Designing a nanobody against a NifU domain protein

The target is the NIF system FeS cluster assembly NifU N-terminal domain-containing protein from Pseudomonadota.

Target sequence: MFSMGYSLEVQQRFHSPQRVGEFAAGTPGLVTGEAEDRTLNVWVRVQVQVVGTVIRSVRYRVFGCPHMLAAAGWVAEALQGRESHTMRELDVHEMREILDAPVEKLGKLLVLEDALQACWQAHFVSAQAQKGS

Starting nanobody, numbered sequentially along its chain: QVQLVESGGGLVQPGGSLRLSCAASGSGYFFALMGWYRQAPGEQRESVASMDDDGSTFYADSVKGRFTISRDNAKNTVALQMNSLKPEDTAVYYCHAFAYRDLERYDYWGQGTQVTVSS

The predicted pose of the binder on its target:
């Protein structure tokens, strides 16, 4: 059987995306990660507000196909309320499983993972600076 | 800013074929998804087939094996080859595009083209 279709998870997030946008400038605890691949037609920005070691809120913007919009939305939802180290632990295999995404989307999903890694690096740098002050 | 223009609808006997075409106008847009929805009288609009920018295709179960979607990304056109048509395929078919300009998302719809399958 050679059936290809958007999963219900992708359809729901594509039609009613949540947490799209950005935080106001100067929002305390904010870290931003951004990544793109112009060959794959993907750009993603993720902003994470961290209070202490807990993720309070997440916002994102995406340029890409429905799977990328759905993946970013799922990530934003999944991170809320979690420990900040979760930013480096969500990976492409988990995203693919949740979205039931075909293997051909792995390259695009890796761009989102890169954006999350950038968020983590920004958080790590910020946490080290607070220790030294 | 984007206009979708459908063509290729009409009246056909059961078992016949039709090819729908849709062209998108507008500069500076990236069409992340193009596809087709349909709506029969008294029913909700349903997805029929769609294709991502990378060639990934998606079909409703009711049309799988009978319909084939294709895109020409250089011309921003999408086509639907409909074979083995049944009376149940009678509907207005709408072109749909999910597009970006300057990181903003847009959904565009055509005005629709009638497909009628009857003996």
């Amino acid at each position: 059987m050679f059936s290809m279709g958007y999963s219900l998870e992708v359809q729901q997030r594509f039609h009613s995306p949540q947490r799209v946008g950005e935080f106001a400038a100067g929002t305390p605890g904010l870290v931003t990660g951004e990544a793109e691949d112009r060959t794959l037609n993907v750009w993603v920005r993720v902003q994470v507000q961290v209070v202490g070691t807990v993720i309070r809120s997440v916002r994102y913007r995406v340029f890409g196909c429905p799977h990328m919009l759905a993946a970013a939305g799922w990530v934003a939802e999944a991170l809320q309320g979690r420990e900040s180290h979760t930013m480096r632990e969500l990976d492409v295999h988990e995203m693919r499983e949740i979205l039931d995404a075909p293997v051909e989307k792995l390259g695009k999903l890796l761009v989102l993972e890169d954006a999350l890694q950038a968020c983590w690096q920004a958080h790590f740098v910020s946490a080290q600076a607070q220790k030294g002050s | 800013q984007v206009q979708l223009v459908e063509s290729g609808g009409g009246l056909v006997q059961p078992g016949g074929s039709l090819r729908l075409s849709c062209a998108a106008s507008g500069s500076g847009y990236f069409f992340a998804l193009m596809g087709w929805y349909r709506q029969a009288p008294g029913e909700q609009r349903e997805s029929v087939a769609s294709m991502d920018d990378d060639g990934s295709t998606f079909y409703a179960d009711s049309v799988k094996g009978r319909f084939t979607i294709s895109r020409d990304n250089a011309k921003n056109t999408v086509a639907l080859q409909m074979n083995s048509l049944k009376p149940e395929d009678t509907a207005v078919y709408y072109c749909h595009a999910f597009a970006y300009r300057d990181l903003e998302r847009y959904d565009y719809w055509g005005q629709g083209t009638q497909v009628t399958v009857s003996s």

Every complex described here is a computer model, and every binding outcome is a prediction rather than a measurement.

The first variant makes two CDR3 mutations, F98L and L103R. In the starting design, F98 rests against target F14, and L103 against target W43 and F63. The variant outperforms the start in silico and becomes the baseline. L98 still meets F14, while R103 stays beside W43 and forms salt bridges with target E34 and E36. These charge pairs may explain the gain, although the two mutations are not tested separately.

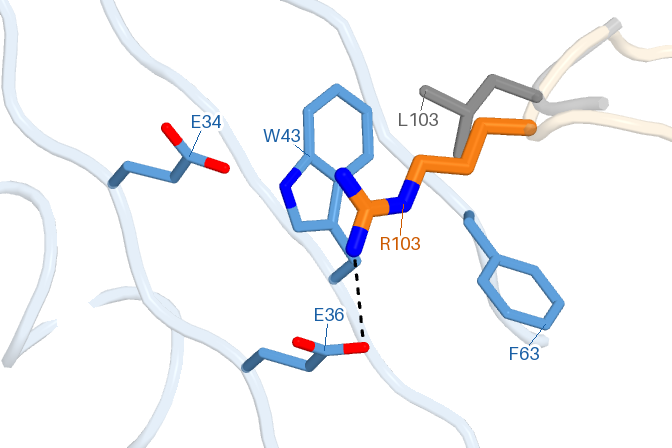
L103R is shown with target E34, E36, W43 and F63, with the old side chain gray, the new one orange and the target's residues blue. These views use one predicted model apiece and draw its polar contacts as dashes; the text counts only contacts that most of the models share.

E104D shortens a CDR3 residue that forms a salt bridge with target R61. The variant performs on a par with the baseline and is not kept. D104 makes the same bridge, so either acid appears able to reach the arginine.

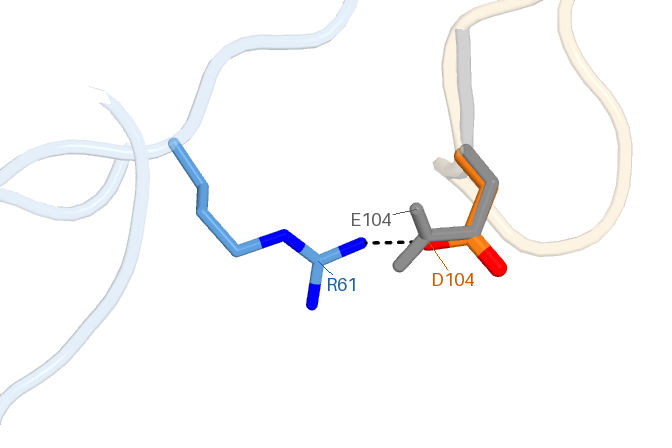
E104D is shown with target R61.

R103F places an aromatic ring where arginine pairs with target E34 and E36 and touches W43. This variant underperforms in silico. F103 contacts W43 and F63 but cannot form salt bridges. The comparison suggests that this site rewards a positive charge more than added hydrophobic contact.

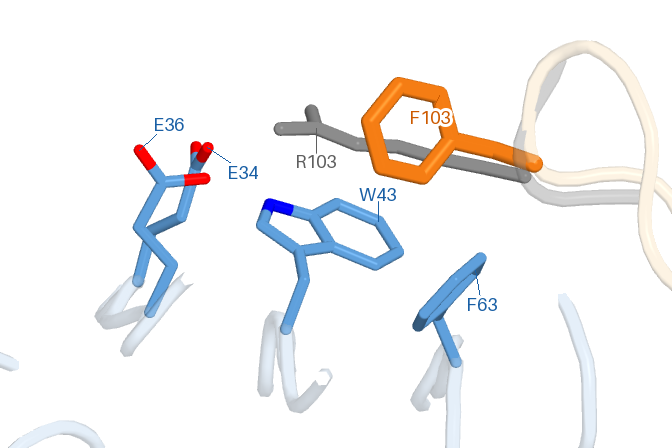
R103F is shown with target E34, E36, W43 and F63.

In CDR2, D52I replaces an aspartate that hydrogen bonds to target Y6, touches C65 and pairs with K105. The variant underperforms by a wide margin. I52 lies against target C65 and P66, but both polar interactions disappear, as does the bridge from binder D53 to target K108. Nonpolar contact is probably a poor substitute for an acid beside these lysines.

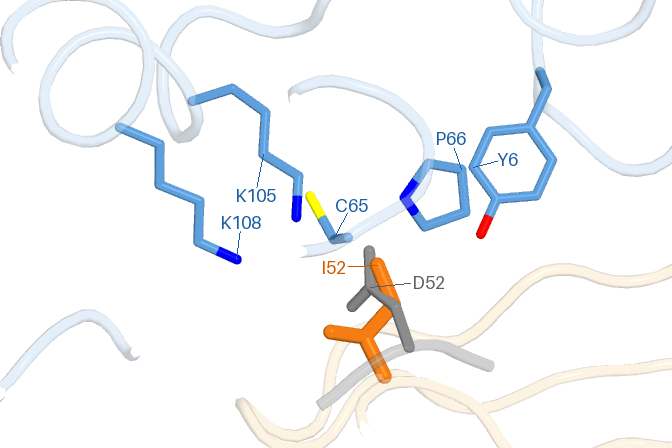
D52I is shown with target Y6, C65, P66, K105 and K108.

Y100D alters a CDR3 tyrosine that lies against target F63 and hydrogen bonds to the backbone of G64. The result underperforms the baseline. D100 still touches F63, but the hydrogen bond is gone and binder F30 loses its own contact with F63. The short acid likely cannot offer both a packing surface and the reach to G64.

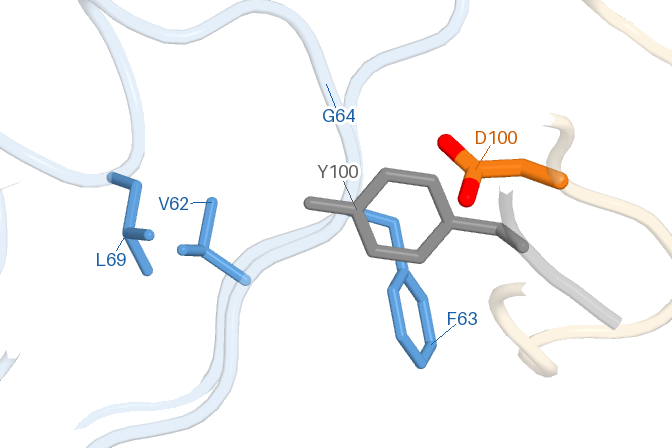
Y100D is shown with target V62, F63, G64 and L69.

S56Y enlarges a CDR2 serine that hydrogen bonds to target K105. In silico, this variant outperforms the baseline and takes its place. Y56 hydrogen bonds to the backbone of target G5 and contacts G5, Y6, H67, P102 and K105. The ring seems to fill space that serine leaves empty, outweighing a few losses, including the bond from binder D52 to target Y6.

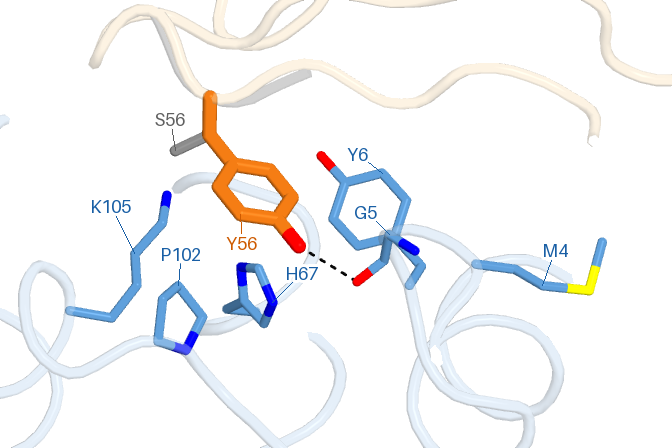
S56Y is shown with target M4, G5, Y6, H67, P102 and K105.

The next variant combines E104S and R105K in CDR3. Binder E104 pairs with target R61, while R105 lies against target F14 and hydrogen bonds to its backbone. The pair underperforms heavily. S104 has no lasting contact, and K105 of the binder only grazes target L69. Lysine preserves the charge but lacks arginine's flat, hydrogen-bonding guanidinium group, which may matter here, though either mutation could be responsible.

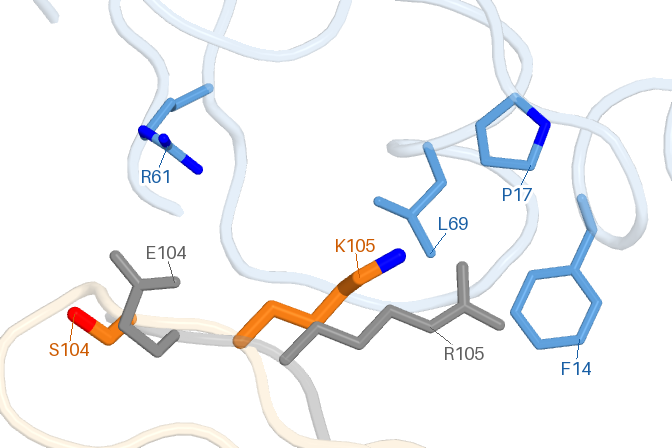
E104S and R105K are shown with target F14, P17, R61 and L69.

In CDR1, A32W puts a large ring system in place of an alanine that just brushes target G64 and C65. The variant greatly underperforms the baseline. W32 reaches target N41, F63 and G64, but binder F30 loses F63 and Y100 loses its bond to G64. Tryptophan probably crowds its neighbors, so that new contacts come at the expense of established ones.

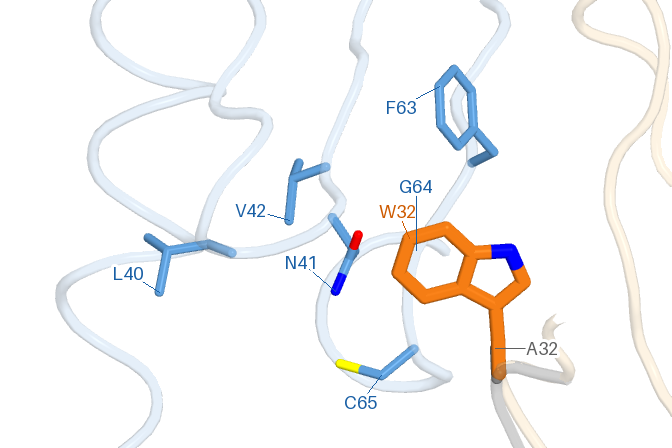
A32W is shown with target L40, N41, V42, F63, G64 and C65.

Y100I substitutes a branched aliphatic side chain for the tyrosine, which in this baseline touches target F63 and G64 and bonds to the G64 backbone. It underperforms sharply in silico. I100 retains only F63. Since aspartate also loses the G64 bond, the position seems to need tyrosine's combination of ring and hydroxyl.

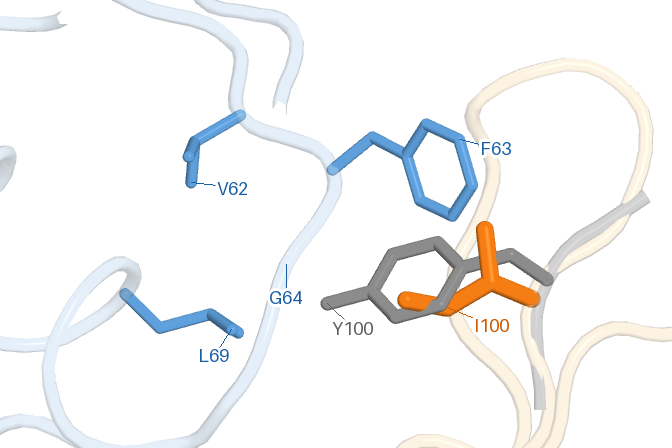
Y100I is shown with target V62, F63, G64 and L69.

L98V and Y100R together change the leucine against target F14 and the tyrosine against F63 and G64. This variant underperforms by a large margin, and the nanobody shifts on the target. R100 touches F63 and pairs with target E36, but V98 leaves F14, and the bonds to G64 and G5 and the bridge to R61 are lost. One new salt bridge apparently cannot offset so much disruption, whichever mutation causes it.

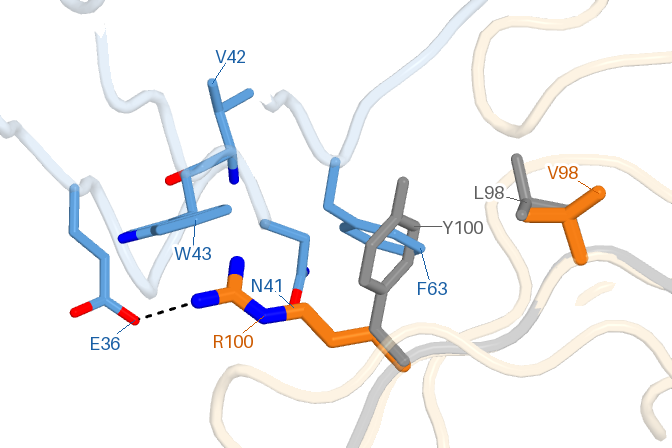
Y100R and L98V are shown with target E36, N41, V42, W43 and F63, with the old binder laid onto the new pose.

D53Y and R103W replace two charged residues with aromatics. D53 in CDR2 pairs with target K108, while R103 pairs with target E34 and E36 and touches W43. The combination strongly underperforms. Y53 makes only glancing contact with target N41, and W103 lies against W43 and F63. The lost salt bridges are a plausible cause, in keeping with R103F, but each mutation's share is unknown.

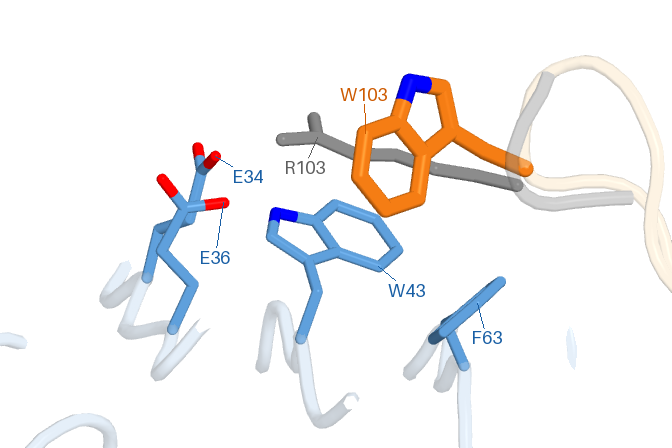
R103W is shown with target E34, E36, W43 and F63.

Y100K, made alone, puts a positive charge where tyrosine meets target F63 and G64. The variant markedly underperforms the baseline, and the pose shifts. K100 touches F63 and pairs with target E36, while the G64 bond goes, binder Y56 leaves target G5, and binder L98 leaves target F14. Every replacement tried for Y100 forfeits the G64 bond, which suggests that this tyrosine helps seat the nanobody.

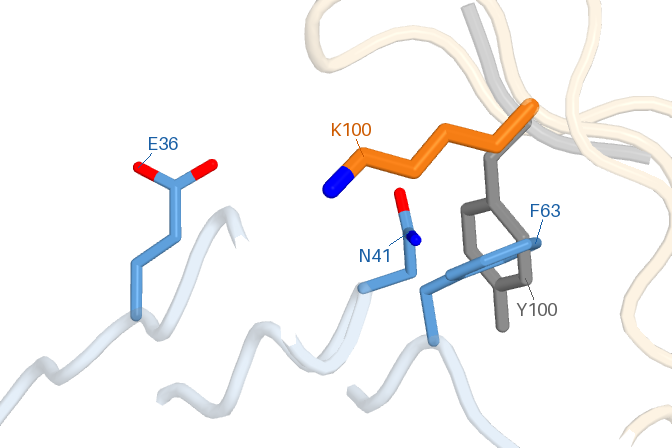
Y100K is shown with target E36, N41 and F63, with the old binder laid onto the new pose.

D52N keeps the shape but removes the charge of the aspartate that now touches target C65 and pairs with K105. It underperforms in silico. N52 hydrogen bonds to target Y6, but the K105 bridge is lost, along with that from binder D53 to target K108. Taken with D52I, this points to the negative charge itself as important.

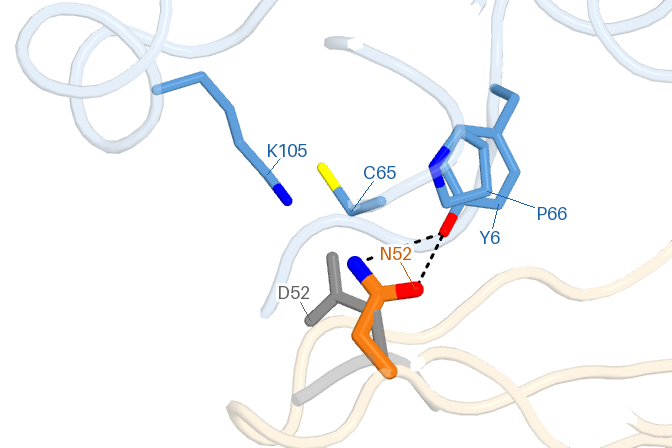
D52N is shown with target Y6, C65, P66 and K105.

D54R is then combined with R105I. D54 in CDR2 pairs with target K105 and K108, and binder R105 holds target F14 through side-chain contact and a backbone hydrogen bond. The variant underperforms severely, and its modeled placement is too uncertain for contacts to be read. Repulsion between R54 and the lysines is conceivable, as is a lost hold on F14.

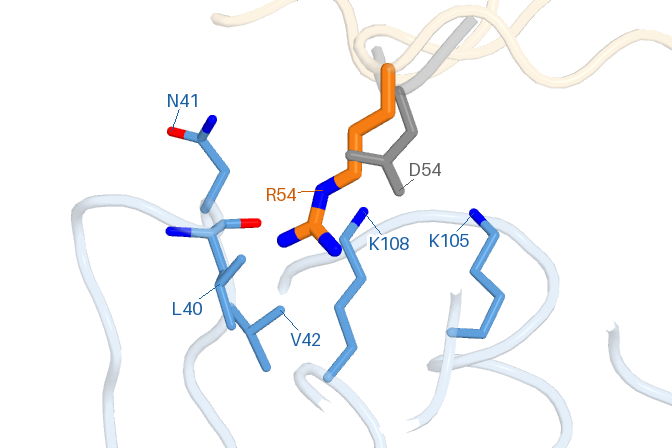
D54R is shown with target L40, N41, V42, K105 and K108, with the variant laid onto the earlier design's pose.

A32Y revisits the alanine that lightly touches target G64 and C65. The variant outperforms the baseline in silico and is carried forward. Y32 contacts target N41, F63, G64 and C65, and hydrogen bonds to K108 and the N41 backbone. Unlike tryptophan, it leaves the contacts of binder F30 and Y100 in place. A single ring with a polar tip seems to suit both the space and its polar rim.

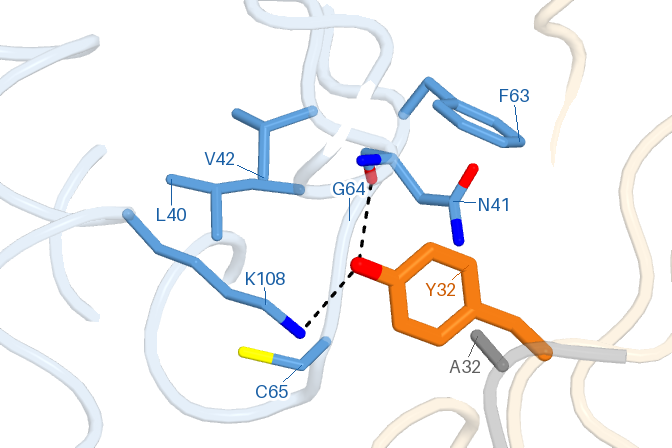
A32Y is shown with target L40, N41, V42, F63, G64, C65 and K108.

Y32N exchanges that tyrosine, with its contacts to target N41, F63, G64, C65 and K108, for a small amide. This variant underperforms the new baseline. N32 keeps the N41 backbone bond and touches G64, but loses the rest. That bond alone thus appears insufficient to match tyrosine.

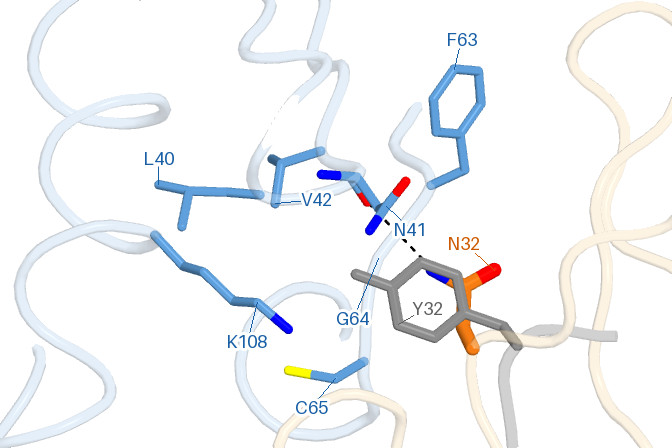
Y32N is shown with target L40, N41, V42, F63, G64, C65 and K108.

D53N neutralizes an aspartate that hydrogen bonds to target N41 and pairs with K108. Performance in silico is essentially unchanged, and the baseline stays. N53 loses both interactions and only skims N41. The contacts do not readily explain this tolerance, but the charge seems less important here than at position 52.

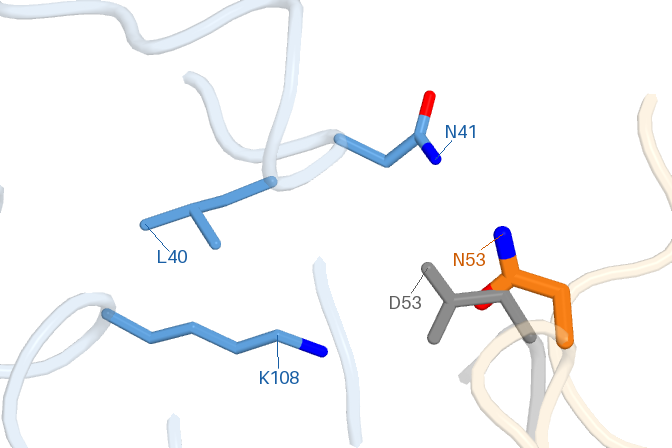
D53N is shown with target L40, N41 and K108.

F58I and D107S change a CDR2 phenylalanine against target G5 and Y6 and a CDR3 aspartate that scarcely reaches target F14. Together they underperform by a wide margin. I58 retains both contacts, S107 makes no stable one, and binder Y56 loses its bond to target G5. These modest changes do not fully explain the drop or show which mutation drives it.

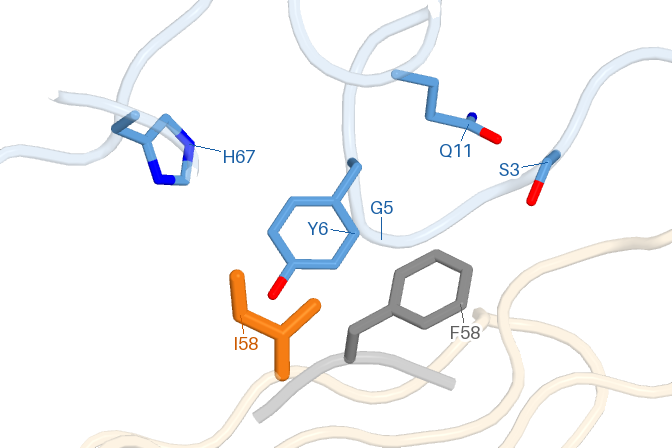
F58I is shown with target S3, G5, Y6, Q11 and H67.

The best design carries A32Y, S56Y, F98L and L103R. It far outperforms the starting nanobody in silico, and its interface is predicted with confidence.

Final sequence: QVQLVESGGGLVQPGGSLRLSCAASGSGYFFYLMGWYRQAPGEQRESVASMDDDGYTFYADSVKGRFTISRDNAKNTVALQMNSLKPEDTAVYYCHALAYRDRERYDYWGQGTQVTVSS

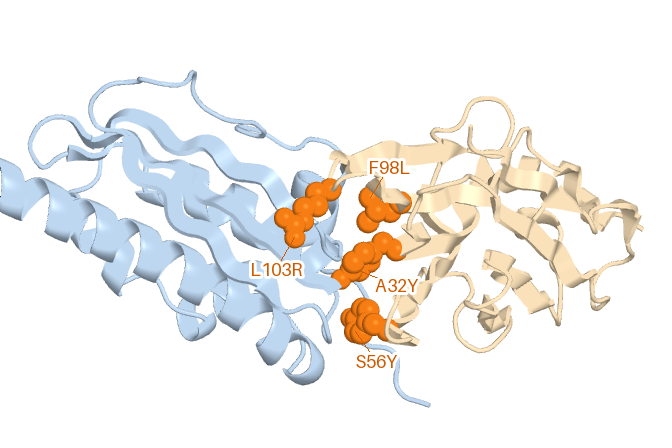
The whole final complex is shown with the target pale blue, the binder pale orange and the side chains that differ from the start as orange spheres.

For this target, the predictions favor tyrosine at binder positions 32, 56 and 100, where a ring covers surface while the residue also hydrogen bonds to the target backbone, at N41, G5 and G64 respectively. They favor complementary charges too: aspartate at 52 facing target K105, and arginine at 103 facing the acidic patch at target E34 and E36. Either acid serves at 104 opposite target R61, and 53 tolerates asparagine. Binder D54, F58, L98 and R105 appear worth keeping, although they are changed only in pairs of mutations.

The predictions disfavor exchanging the charges at 52 and 103 for hydrophobic contact, putting tryptophan at 32, and giving up Y100, even for a new salt bridge. Added contacts seem to help when they leave the main existing anchors in place.